A lysine on a loop of the major sperm protein of Strongyloidea marks this site, offering a positive charge beside strands that mix hydrophobic and acidic side chains. The binder is an antibody Fv.

Target sequence: MEYVMRTARSSRGISRDREPGCTCCCHLKSAVTISPRSAHFKKEGGLSTHNIMNISKIRLAIKITCSDNTLYRVTPVYAIVEPEEVIVLNIGRIEGEAKKDRLGILMIDYSGTGNAKEAFKRTDLRPVTINIPLIVKEN

Starting design: VH: QVQLVQSGAEVKKPGSSVKVSCKASGGTLSGSFISWVRQAPGQGLEWMGRIFTDAGITNYAQKFQGRVTITADKSTSTAYMELSSLRSEDTAVYYCARHVLKTVSNPELKYYWGQGTLVTVSS VL: DIQMTQSPSSVSASVGDRVTITCRASQGIYIWLAWYQQTPGKAPKLLIYAASTLQSGVPSRFSGSGSGTDFTLTISSLQPEDFATYYCQQDYGDTYTFGPGTKVDIK

A model of the two together, with the target as the first chain:
């Protein structure tokens, strides 16, 4: 229950150099560029497509979270993003009333042989989170 | 084929600035780093700096920090390098080089080089 | 910035010889080292990236090895077109560094 809450240290730029097995979270924010930075929908729902670009030499495991898992579906939920690789994130919304939400992209440095889901099973994780605003137009 | 086409040779006086362009012909700059590399006559390669074009994030070699500015214009698919306070030691061929990020459909790293631009600094 | 050295500074060799060029980084760079070939008057050409991965279209006589601080480029059987200067480059950090180069003369 408390394991997710212990991941909040992300504020300082420590070393930007990747080392095997390093879990320092401060350098991961600069490791990734996301485009577009926000998702826009109509009340009827729709699809928003984003590039997650790993511009670093850090091998990343990512996990996607959402403030409303009933309105939104994402693909993928877990992924490995290799150094200097781009992956596509698709965000779908079903029809519903306009409200603001956010998608969290949790990231860790991962050099193991398991998939991204296995990577997030460690208890000593300090993931870095980048948020994507999920915005719905009225009318 | 994507080509990088650089602007023509320049002759400059000490103390002035030069701005060299690098255009991606037949393609886009998106999803890539553009580096600038120079080579003085008879000398080795010297890395100057880079830009990640999508976010405009720049990094410069310590030697050039404060004198070099690298920019990109996505609408024209053109990157620029401006070097200020020129001296005779800045006489060199200046190259741009493009590194395209991998995708699932294009899993190999791709590198492209411009043809080079001779900048001569003399009084 | 990470400093790079190369050895030897030059080498003369005959067609068919094995040529070995070494590169050393001032700190650990894991596998993030590239090798470039440059012939006079031309832009550099990427041969090897990530220490040992051969770029598409590069002949298999070129190979790379190493990790950490010490890296090697090997040309297993030198050809006349291999007359060139060879540079290593670290691309581990957010700033890159070329080595000073190794000139290979074919005799």

All structures and binding effects described here come from prediction, and none from laboratory measurement. Numbering runs sequentially along each chain. Binder residues are marked VH or VL, and unmarked residues belong to the target.

In the starting design, which is the first lead, that lysine, Lys57, pairs with VL Asp91. The VH CDR3 loop runs along Glu84 to Val86, while VH Phe33 and Phe52 together cover Thr33, Met53 and Ile55.

## Candidate 1

VH Asn59→Glu + VL Asp91→Tyr is evaluated for binding, and the prediction is strongly unfavorable. No reliable pose emerges. VH Asn59 has no stable contact to lose, whereas VL Asp91 makes a salt bridge and a backbone hydrogen bond with Lys57. Removing its charge is the likelier cause, though the mutations are not separated.

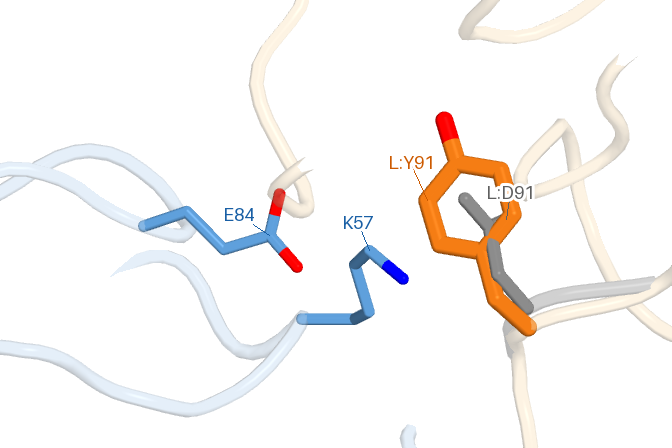
VL Asp91→Tyr on the lead's pose near Lys57 and Glu84, with the old side chain gray, the new one orange and target residues blue. In every panel, a dashed line is a polar contact in that particular model; the text follows the consensus of the predictions, so the two can differ.

## Candidate 2

Prediction places VL Trp32→Tyr + VL Tyr92→Lys below the current lead. Tryptophan at VL 32 spans Lys57 and Pro83, but the smaller tyrosine reaches only Lys57. VL Lys92 gives up the packing on Arg18 and brushes Lys57, a like charge. Either change could be responsible.

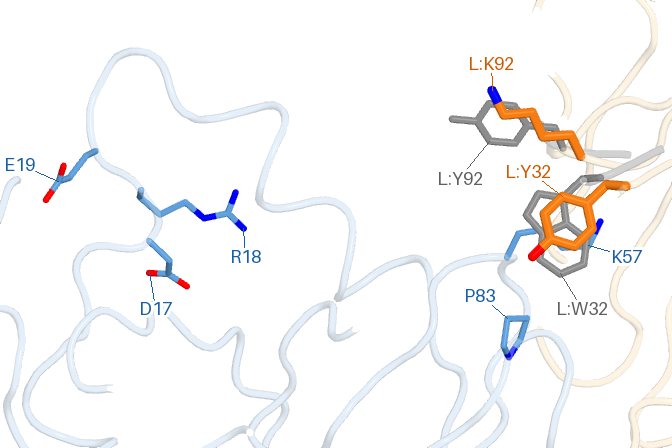
VL Trp32→Tyr + VL Tyr92→Lys with Arg18, Lys57 and Pro83.

## Candidate 3

The VH Leu109→Phe + VL Asp91→Tyr variant is predicted to perform far worse than the current lead. Its placement is again unresolved. VH Leu109 only grazes Glu84, and the mutation shared with candidate 1 points to the lost charge pair with Lys57.

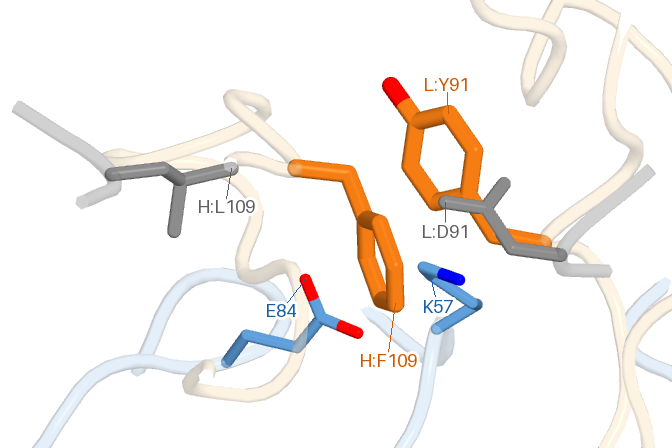
VH Leu109→Phe + VL Asp91→Tyr on the lead's pose, near Lys57 and Glu84.

## Candidate 4

VH Phe33→Val + VH Ile57→Tyr + VH Thr103→Trp is expected to be a much poorer binder. Valine removes the ring resting on Ile55, while large aromatics replace residues that lightly touch Thr33, Ile55 and Val86. Lost packing and crowding are both plausible, but there is no dependable pose to tell them apart.

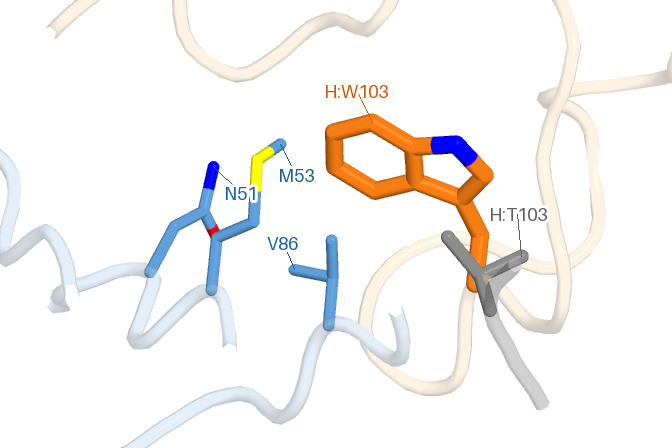
VH Thr103→Trp near Asn51, Met53 and Val86.

## Candidate 5

For VH Gly31→Leu + VL Tyr92→Leu, the computed verdict is favorable, and this pair becomes the current lead. In CDR1, VH Leu31 packs against Met53, where glycine made no lasting contact. The pose shifts, and VH Leu101 also reaches Met53. VL Leu92 loses Arg18 and just skims Lys57, so hydrophobic cover of the methionine seems the better explanation.

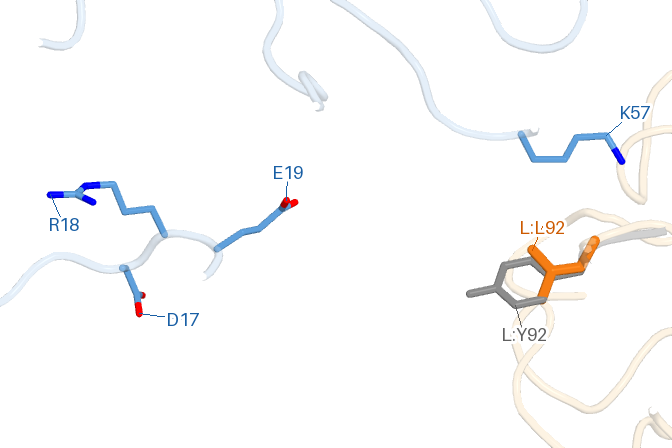
VL Tyr92→Leu with Arg18 and Lys57.

## Candidate 6

Modelling puts VH Phe52→Arg + VH Leu101→Asp + VH Thr103→Ser far below the current lead. No convincing complex forms. VH Phe52 had covered Thr33, Met53 and Ile55, and VH Leu101 had covered Met53, Glu84 and Val86. Charged groups are costly to bury on such largely nonpolar surfaces, which probably matters more than trimming the marginal VH Thr103.

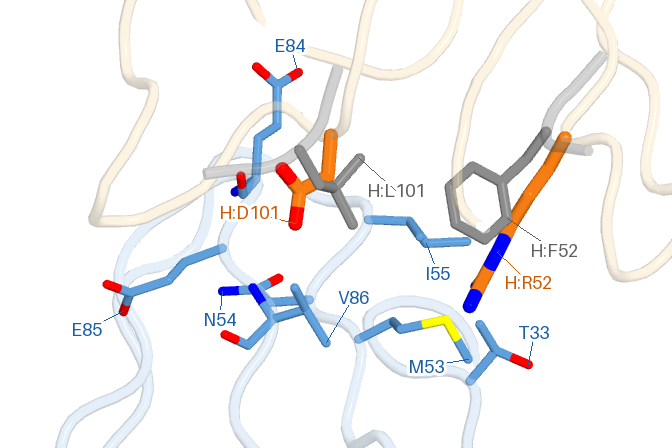
VH Phe52→Arg + VH Leu101→Asp on the lead's pose, near Met53, Ile55, Glu84 and Val86.

## Candidate 7

VH His99→Lys + VH Val104→Pro + VH Tyr111→Leu performs better than the current lead in prediction, and all three mutations are carried forward. VH Lys99 turns a hydrogen bond with Glu84 into a salt bridge, despite lying near Lys57. VH Pro104 packs on Glu85 and Ile87, where valine only grazed Glu85. VH 111 stays out of steady contact.

As the pose adjusts, VH Leu31 gains Val86 and VH Phe33 gains Glu84, while VH Lys102 loses its hydrogen bond to the Pro83 backbone. Charge pairing and added packing may both contribute.

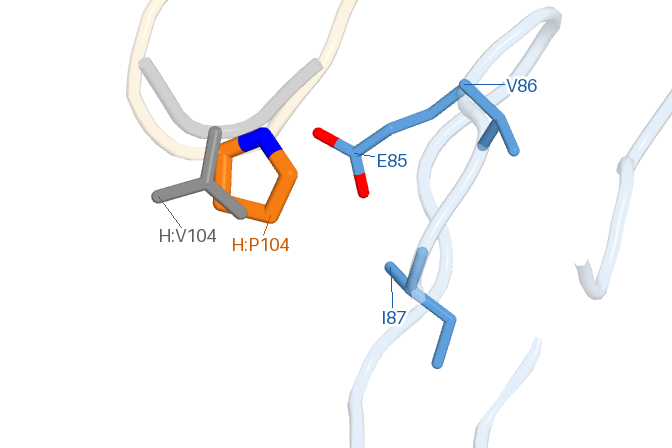
VH Val104→Pro with Glu85, Val86 and Ile87.

## Candidate 8

VH Asp54→Asn + VH Leu101→Asp is likely a far poorer binder, by prediction. The model finds no settled pose. VH 54, which lies against Met53, keeps roughly its shape. At VH 101, as in candidate 6, a carboxylate replaces the leucine bridging Met53 and Val86, and it may also repel Glu84.

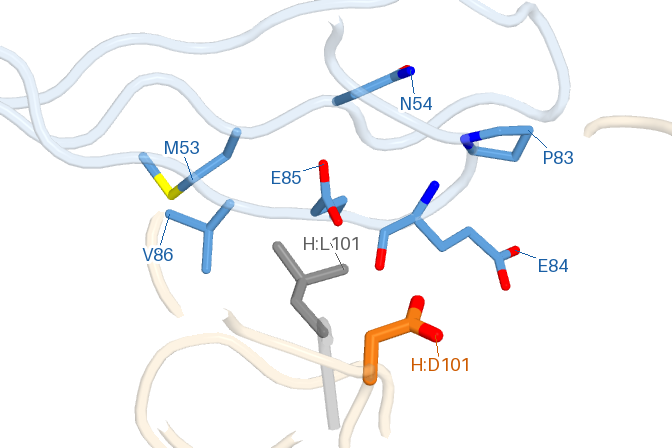
VH Leu101→Asp on the lead's pose, near Met53, Glu84 and Val86.

## Candidate 9

The predicted effect of VH Leu31→Ile + VH Pro104→Glu + VL Tyr96→Phe is unfavorable. VH Ile31 keeps Met53 and Val86, but VH Glu104 loses Ile87 and barely meets the like-charged Glu85. VL Phe96 drops a faint contact with Glu84. VH Lys102 regains its bond to Pro83, yet VH Phe52 leaves Thr33 and VH Leu101 leaves Met53. The cost may be spread over these losses.

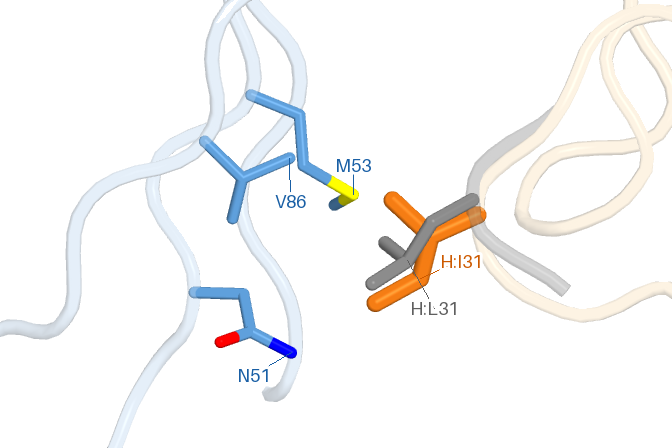
VH Leu31→Ile with Met53 and Val86, the lead laid onto the new pose.

## Candidate 10

VH Phe52→Tyr + VH Asp54→Gly + VL Tyr96→Phe ranks far below the current lead in the model. VH Tyr52 holds only Ile55, losing Thr33 and Met53. VH Gly54 also leaves Met53 and merely brushes Glu2. The pose moves, VH Leu31 loses Val86, and VL 96 again loses Glu84. Uncovering the hydrophobic patch plausibly explains the drop.

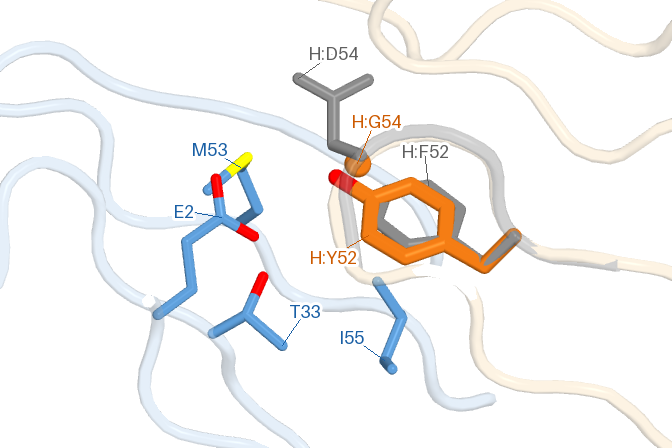
VH Phe52→Tyr + VH Asp54→Gly with Thr33, Met53 and Ile55, the lead laid onto the new pose.

## Candidate 11

VH Phe33→Lys + VH Ala55→Val + VL Asp91→Trp is predicted to perform far worse than the current lead. It yields no trustworthy pose. The mutations remove the ring on Ile55 and Glu84, add bulk against Thr33 and take away the charge partner of Lys57, so no single cause can be assigned.

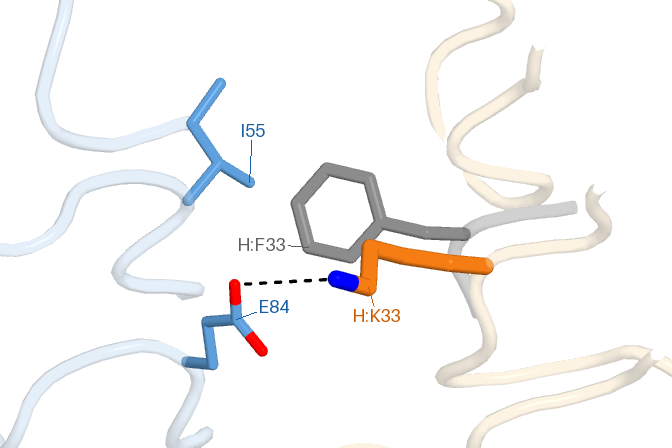
VH Phe33→Lys near Ile55 and Glu84.

## Candidate 12

VH Pro104→Ser + VL Leu92→Gln is expected to bind on par with the current lead, which is retained. VH Ser104 trades packing on Glu85 and Ile87 for a backbone hydrogen bond with Glu85, apparently an even exchange. VL Gln92 skims Lys57 as leucine does.

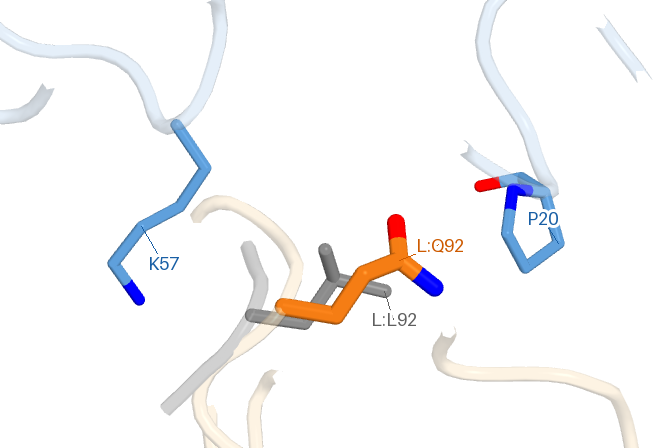
VL Leu92→Gln with Pro20 and Lys57.

## Candidate 13

For VH Leu31→Glu + VH Ala55→Met, the prediction is strongly unfavorable. VH Glu31 hydrogen-bonds to Asn51 but abandons Met53 and Val86. VH Met55 still packs on Thr33, while VH Phe52 loses that contact in a shifted pose. Since the starting design manages with glycine at VH 31, the added charge or the methionine's bulk probably costs something beyond the lost packing.

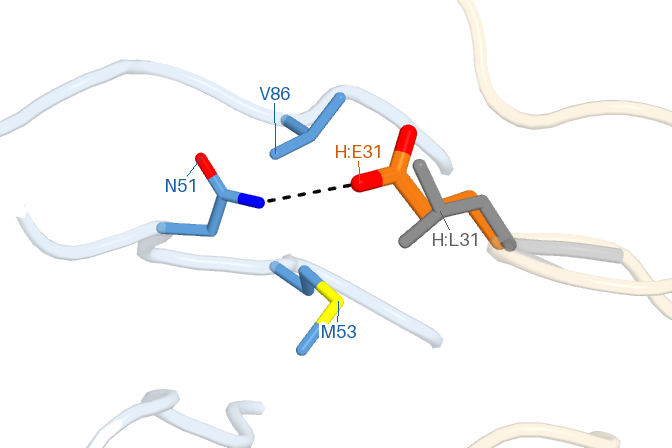
VH Leu31→Glu with Asn51, Met53 and Val86, the lead laid onto the new pose.

## Candidate 14

Prediction places VH Pro104→Ser + VL Asp91→Trp below the current lead. VH Ser104 bonds to Glu85 as in candidate 12, where it appears harmless, so suspicion falls on VL Trp91. It keeps the backbone hydrogen bond with Lys57 but cannot form the salt bridge. In the shifted pose, new hydrogen bonds from VL Tyr96 to Lys57 and Glu84 seem insufficient compensation.

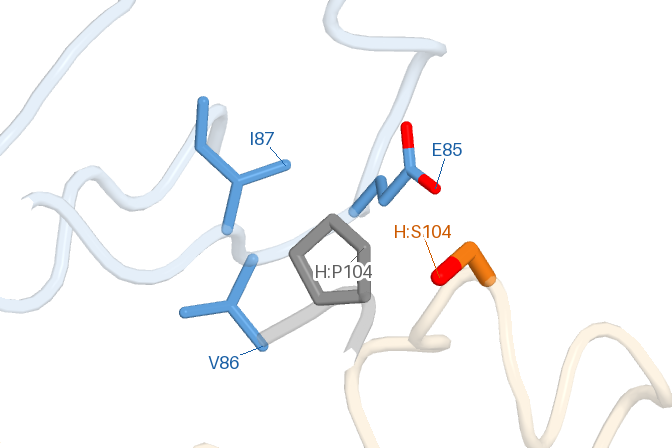
VH Pro104→Ser with Glu85, Val86 and Ile87.

## Candidate 15

The VH Lys102→Asn + VL Leu92→Glu variant performs about as well as the current lead in prediction and is not adopted. Although the pose shifts and packing on Glu85 goes, VH Asn102 preserves the backbone-to-backbone hydrogen bonds with Glu84 and Val86. This suggests that the main chain does the work here. VL Glu92 only grazes Arg12, Gly13 and Lys57.

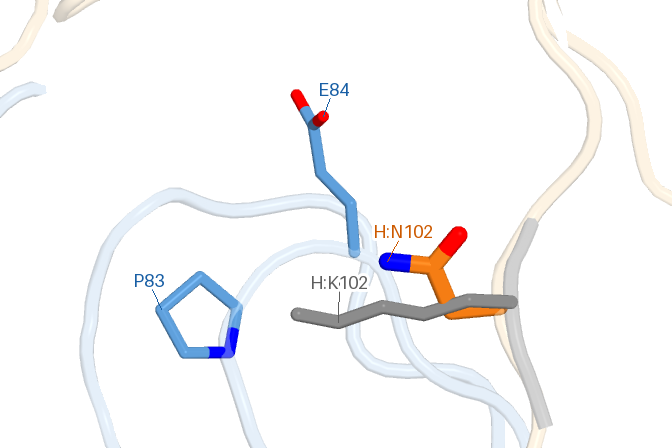
VH Lys102→Asn with Pro83 and Glu84, the lead laid onto the new pose.

## Candidate 16

VH Val100→Ile + VL Leu92→Tyr is expected to bind much like the current lead, which stays. Neither residue at VH 100 holds a steady contact. The restored VL Tyr92 packs on Pro20, while VH Phe52 loses Thr33. The even result is consistent with VL Leu92 contributing little in candidate 5.

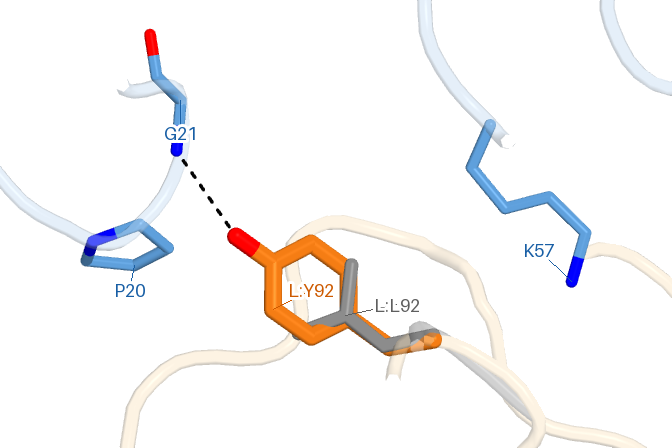
VL Leu92→Tyr with Pro20, Gly21 and Lys57.

## The final design and its target

The best design overall is candidate 7, carrying VH Gly31→Leu + VH His99→Lys + VH Val104→Pro + VH Tyr111→Leu + VL Tyr92→Leu. It is predicted to bind better than the starting design, with a confidently modelled interface.

Final design: VH: QVQLVQSGAEVKKPGSSVKVSCKASGGTLSLSFISWVRQAPGQGLEWMGRIFTDAGITNYAQKFQGRVTITADKSTSTAYMELSSLRSEDTAVYYCARKVLKTPSNPELKLYWGQGTLVTVSS VL: DIQMTQSPSSVSASVGDRVTITCRASQGIYIWLAWYQQTPGKAPKLLIYAASTLQSGVPSRFSGSGSGTDFTLTISSLQPEDFATYYCQQDLGDTYTFGPGTKVDIK

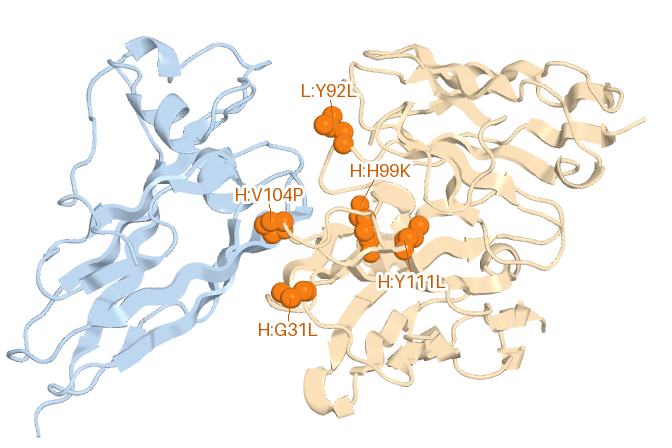
The final complex, with the target pale blue, the binder pale orange and the mutated side chains as orange spheres.

The predictions favor hydrophobic cover over Met53, Ile55 and Val86, supplied by leucines at VH 31 and 101 and phenylalanines at VH 33 and 52. VH Asp54 and the small VH Ala55 complete the fit on Met53 and Thr33. They also favor complementary charges, with VL Asp91 facing Lys57 and VH Lys99 facing Glu84, and a broad VL Trp32 ring across Lys57 and Pro83.

VH 102 appears to need mainly its backbone pairing with Glu84 and Val86. VH 104 accepts proline or serine, and VL 92 tolerates leucine, glutamine, glutamate or tyrosine.

The changes to avoid, all inferred from combined mutations, are charges on the hydrophobic patch, acids at VH 101 or 104 beside the target's glutamates, loss of VH CDR2 packing on Met53, and aromatics in place of VL Asp91.